A protein surface that mixes aromatic rings with charged side chains poses a chemical problem: a partner must cover the greasy parts without stranding the charges away from water. Here that surface is a largely helical site on Cmr5, a CRISPR type III-B protein from a Candidatus Bathyarchaeota archaeon, and the binder is a nanobody.

Target sequence: MSLKKMEKSGNSKFVDPRLLSNVFQHILSRRFADAERSIDELEVKIRERGYSEFASGFICALKGIVLMYRAGEQDTFISKLDLNNASMLKRYYREFLEHSKNKLHADYDCGYFSALAEFVHFALKNVDKKG

Starting binder: QVQLVESGGGLVQAGGSLRLSCAASGFTHDILTMAWYRQAPGKEREWVAAILLIVNLKKYADSVKGRFTISRDNAKNTVYLQMNSLKPEDTAVYYCYVKDDDKYWGQGTQVTVSA

All structures and outcomes are computed by a predictive model, not measured in an assay. Numbering is sequential along each chain, not by an antibody scheme. Each variant is compared with the working design, the best so far. At first this is the starting binder, which the model cannot place reliably on the target.

Problem: Should L57W, in CDR2, be considered a gain-of-binding variant?

Solution: No, predicted binding is neutral, and the edit is dropped. Tryptophan offers more surface than leucine, but neither version settles into a trustworthy pose, so there are no contacts to compare.

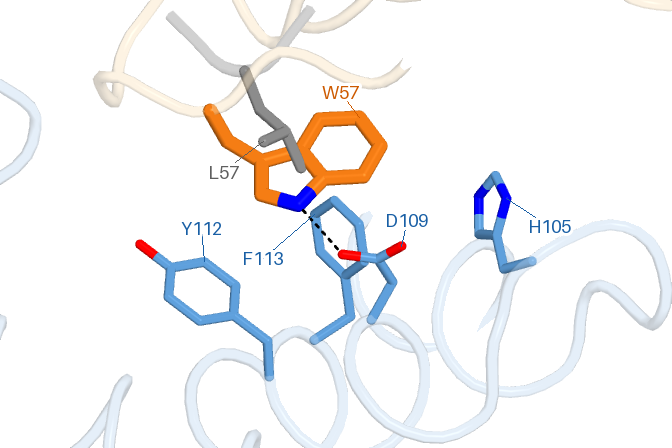
L57W near target His105, Asp109, Tyr112 and Phe113, with the old side chain gray, the new one orange and target residues blue. Throughout, dashed lines are the polar contacts of just the one model drawn; the text goes by what most predictions agree on, which may be fewer bonds.

Problem: Does L53G, also in CDR2, give the target a stronger partner?

Solution: No, a weaker one is predicted, so Leu53 stays. Glycine removes the side chain and may loosen the loop, but with both poses uncertain, contacts cannot explain the loss.

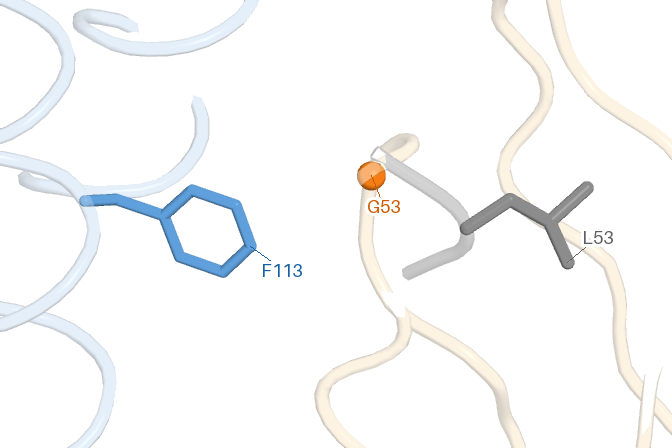
L53G near target Phe113, with the old binder laid onto the new pose.

Problem: How does L52V, in CDR2, affect recognition of the target?

Solution: Predicted recognition improves, and this variant becomes the working design. The binder now has a credible pose, with Val52 against the target's His99 and Phe113. Valine is shorter than leucine and branches at the beta carbon, next to the backbone, which may help the loop fit against these rings.

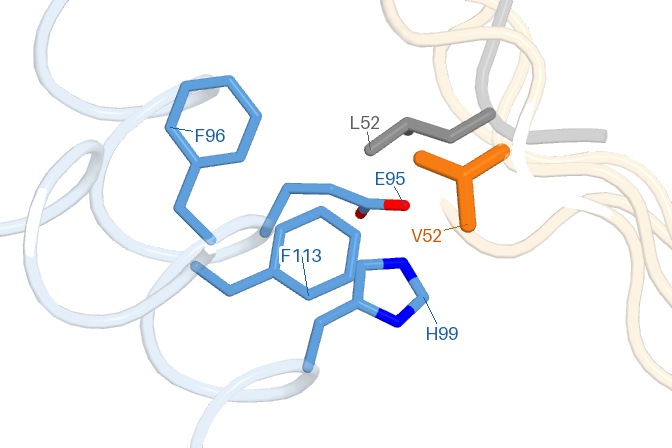
L52V with target Glu95, Phe96, His99 and Phe113.

Problem: If you tried L32N in CDR1, what outcome would you anticipate?

Solution: A steep decline in predicted binding, so Leu32 stays. Leucine rests against the target's Tyr92 and Glu95, whereas with asparagine the pose becomes unreliable again. A polar amide is probably a poor substitute for hydrocarbon against the tyrosine ring and the glutamate's carbon chain.

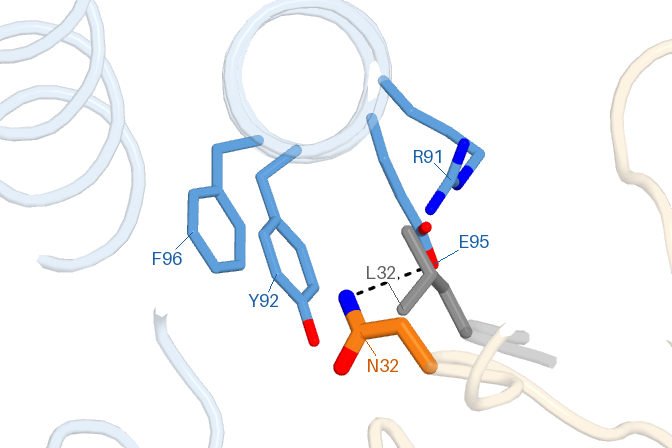
L32N with target Arg91, Tyr92, Glu95 and Phe96.

Problem: Would H29Q, in CDR1, be preferred over the working design?

Solution: No, neither is predicted to bind better, and His29 stays. Glutamine still leans on the target's Arg91 but lacks histidine's hydrogen bond to it. Binder Asp30 also loses its salt bridge to Arg91 and its hydrogen bond to the target's Tyr92, which suggests that these polar links contribute little.

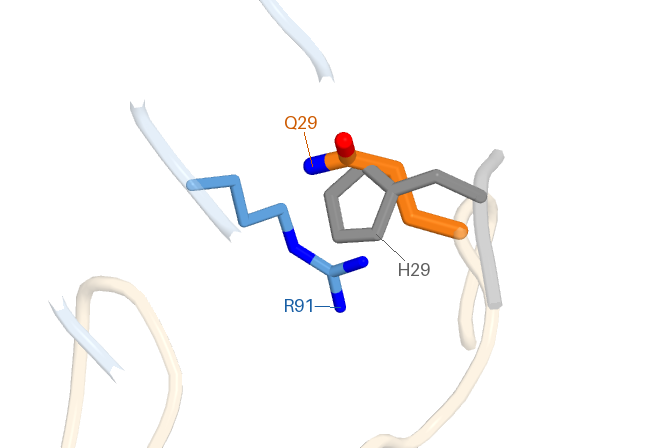
H29Q beside target Arg91.

Problem: Is V52I predicted to bind the target more strongly?

Solution: No, it appears comparable, so Val52 stays. Isoleucine touches the same target residues, His99 and Phe113. It shares valine's beta branch and nonpolar character, and its extra carbon seems to be tolerated without adding anything.

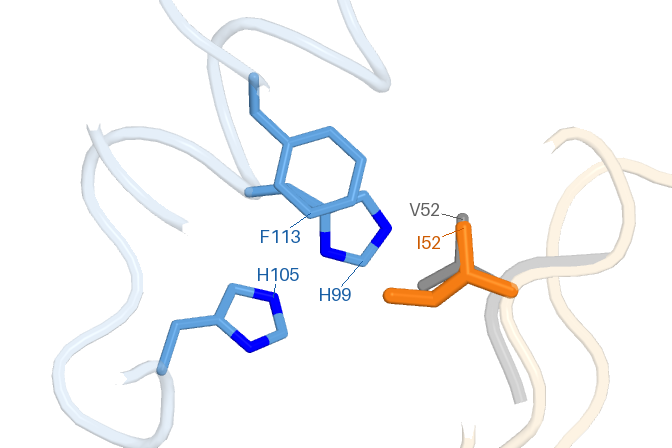
V52I with target His99, His105 and Phe113.

Problem: Should K59L, in CDR2, count as a gain-of-binding variant?

Solution: Yes, the predicted gain is large, and the working design now carries L52V+K59L. Lysine lies against the target's His105 and forms a salt bridge with its Asp109. Leucine gives up that bridge but packs against both residues and the target's Phe113. Binder Trp47 also meets target His105, and binder Val55 meets target Phe77, while His29 and Asp30 in CDR1 lose polar links. Snug nonpolar packing is apparently worth more here than the charge pair.

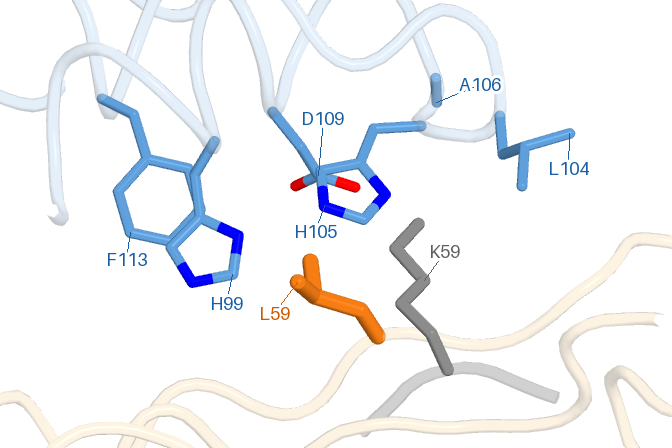
K59L with target His99, Leu104, His105, Ala106, Asp109 and Phe113.

Problem: Does I54T, in CDR2, offer the target a stronger partner?

Solution: No, the model predicts a weaker one, and Ile54 stays. Isoleucine touches the target's Tyr92 and Phe96, while threonine reaches only Tyr92. The smaller, more polar side chain probably leaves this aromatic patch poorly covered.

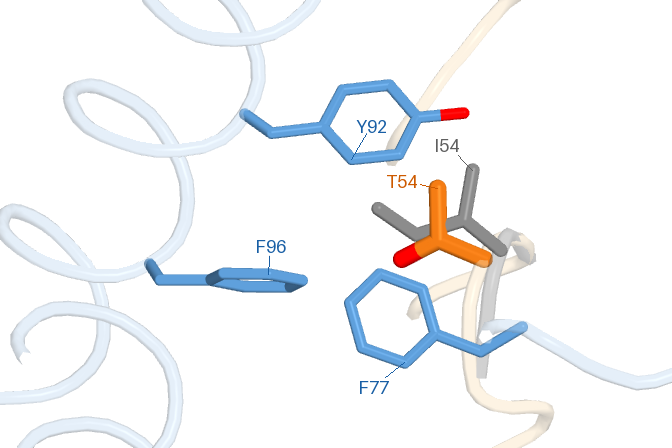
I54T with target Phe77, Tyr92 and Phe96.

Problem: What does T33Q, in CDR1, do to recognition?

Solution: Predicted recognition suffers, so Thr33 stays. Threonine hydrogen-bonds to the target's Glu95 and His99 and nestles against the histidine, but the longer glutamine only grazes them. Binder Lys99 and Asp101 gain salt bridges, while binder Asp100 loses its own and Leu32 slips off the target's Tyr92. A short hydroxyl-bearing side chain seems to fit in a way that the rearranged contacts cannot replace.

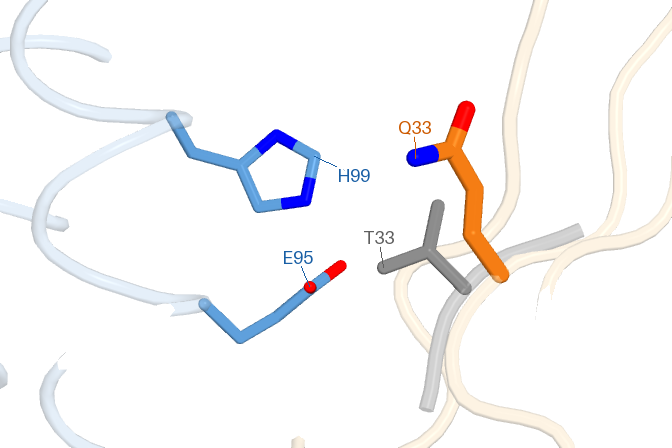
T33Q with target Glu95 and His99.

Problem: What would you expect from D100L, in CDR3?

Solution: A decline in predicted binding, and Asp100 is kept. Aspartate forms a salt bridge with the target's Arg91, which leucine hardly reaches, and binder His29 loses its contact with that arginine too. The likely difference from position 59 is that this leucine finds no packing to repay the lost charge pair.

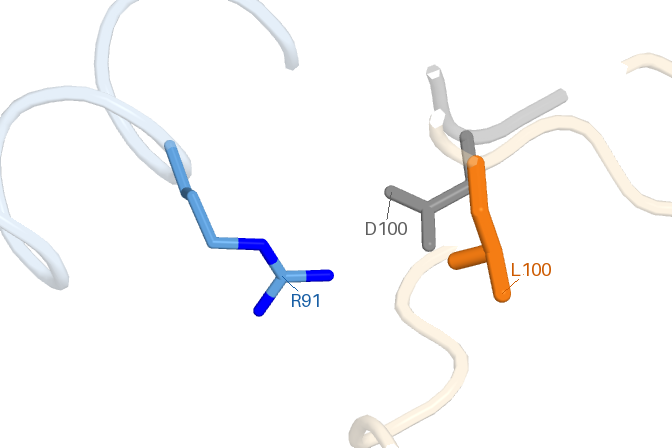
D100L beside target Arg91.

Problem: Would L57W, made on the L52V+K59L background, be preferred for engaging the target?

Solution: Yes, it is predicted to bind better and joins the working design. Leucine touches only the target's Phe113. Tryptophan spreads across the target's Tyr108, Tyr112 and Phe113 and hydrogen-bonds to its Asp109. The same edit was neutral in the starting binder, so the large ring may pay off only once the rest of CDR2 is seated.

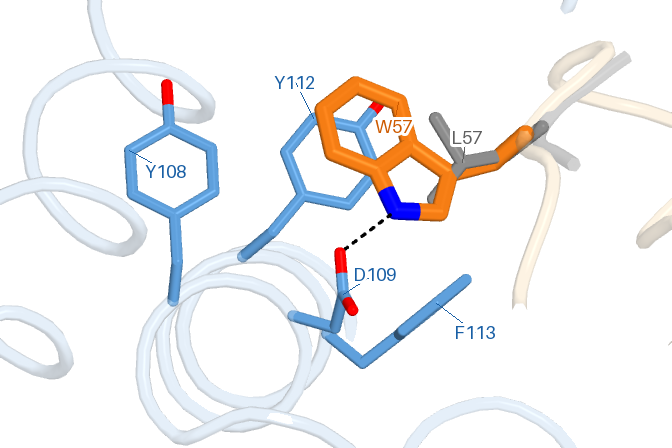
L57W with target Tyr108, Asp109, Tyr112 and Phe113.

Problem: Is L32E predicted to bind more strongly?

Solution: No, it appears to bind far more weakly, so Leu32 stays. Leucine here contacts the target's Arg91, Tyr92 and Glu95. Glutamate keeps only Glu95, bringing like charges together, and binder His29 and Asp100 lose their hold on Arg91. Repulsion probably contributes, but uncharged asparagine also fared badly, which points to the loss of nonpolar packing as the shared cause.

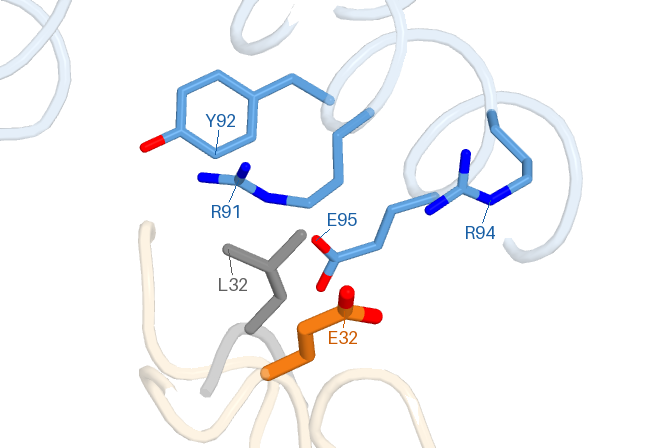
L32E with target Arg91, Tyr92, Arg94 and Glu95.

Problem: Should L59N be considered a gain-of-binding variant?

Solution: No, the predicted loss is large, and Leu59 stays. Leucine's packing against the target's His105, Asp109 and Phe113 gives way to faint contact with its Leu104 and His105. Binder Trp47, Leu32 and Thr33 also lose packing, although His29 and Asp30 regain hydrogen bonds. With both lysine and asparagine trailing leucine, this position seems to need a nonpolar side chain.

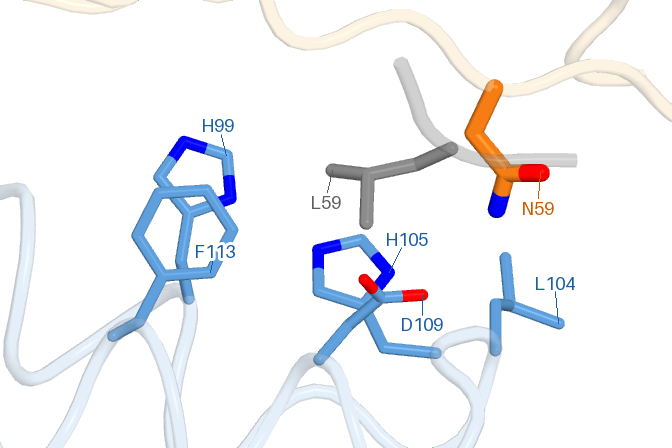
L59N with target His99, Leu104, His105, Asp109 and Phe113.

Problem: Does W57F give the target a stronger partner?

Solution: No, an equivalent one is predicted, and Trp57 stays. Phenylalanine lies against the target's Asp109, Tyr112 and Phe113, without tryptophan's hydrogen bond or its reach to target Tyr108. This suggests that an aromatic ring against Tyr112 and Phe113 provides most of the advantage over leucine.

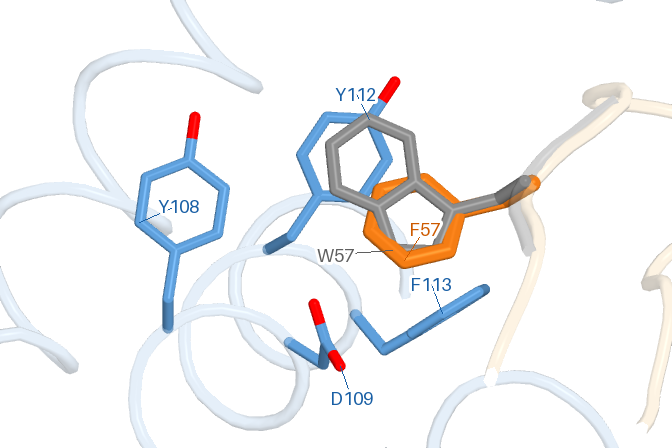
W57F with target Tyr108, Asp109, Tyr112 and Phe113.

Problem: How does H29Y affect recognition of the target?

Solution: Predicted recognition looks essentially the same, so His29 stays. Histidine rests on the target's Arg91, while tyrosine scarcely brushes it. Since glutamine was also neutral, this position appears to carry little of the interface.

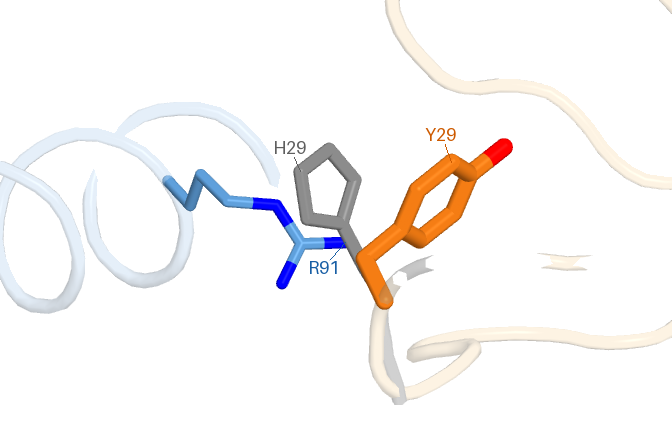
H29Y beside target Arg91.

Problem: If you tried V52T, what outcome would you anticipate?

Solution: A sharp decline in predicted binding, and Val52 stays. Threonine has nearly valine's shape and still touches the target's His99 and Phe113, so the local contacts do not explain the drop. Binder Asp100 does lose its salt bridge to target Arg91. A plausible inference is that burying a hydroxyl among these rings is costly, so beta branching helps only when the side chain is also nonpolar.

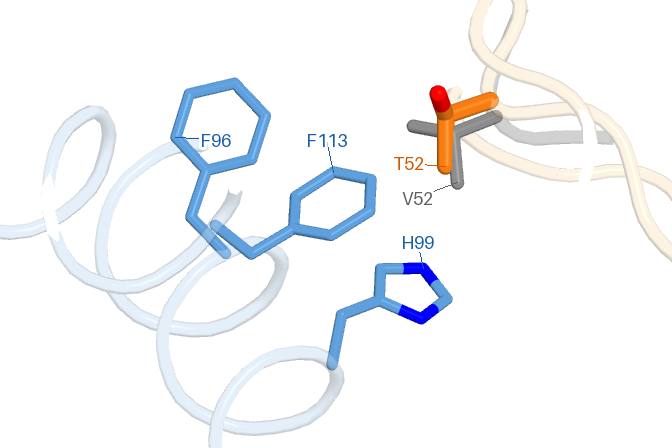
V52T with target Phe96, His99 and Phe113.

The best design overall is L52V+L57W+K59L. It has a confidently modelled interface and is predicted to bind far better than the starting binder.

Final binder: QVQLVESGGGLVQAGGSLRLSCAASGFTHDILTMAWYRQAPGKEREWVAAIVLIVNWKLYADSVKGRFTISRDNAKNTVYLQMNSLKPEDTAVYYCYVKDDDKYWGQGTQVTVSA

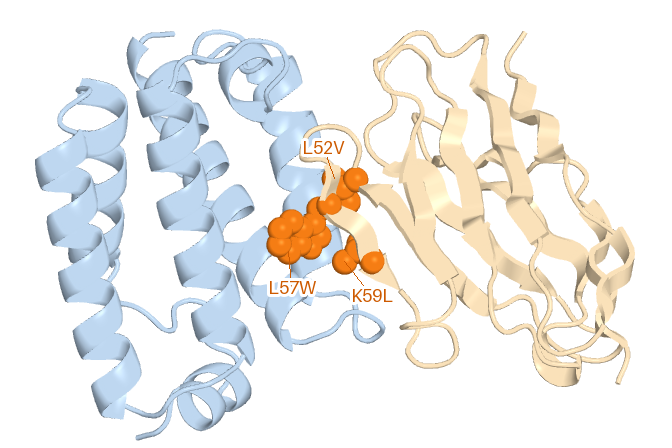
The whole final complex, with the target pale blue, the binder pale orange and the side chains that differ from the start as orange spheres.

For this target, the predictions favor a nonpolar CDR2 face built around the target's Phe113. On the binder, that means beta-branched valine or isoleucine at 52, an aromatic ring at 57 and leucine at 59. Binder Ile54 covers the target's Phe77, Tyr92 and Phe96, with support from Val55 and framework Trp47, neither of which was varied. In CDR1, the predictions favor leucine at 32 against the target's Tyr92, and the short Thr33 for hydrogen bonds to its Glu95 and His99. In CDR3, they favor Asp100 opposite the target's Arg91, while binder Lys99 makes an untested salt bridge to target Glu98. Binder position 29 appears tolerant.

The predictions argue against polar or charged side chains at binder positions 32, 52, 54 and 59, especially an acid beside the target's Glu95. They also disfavor lengthening Thr33 to glutamine, or giving up a salt bridge where no packing takes its place.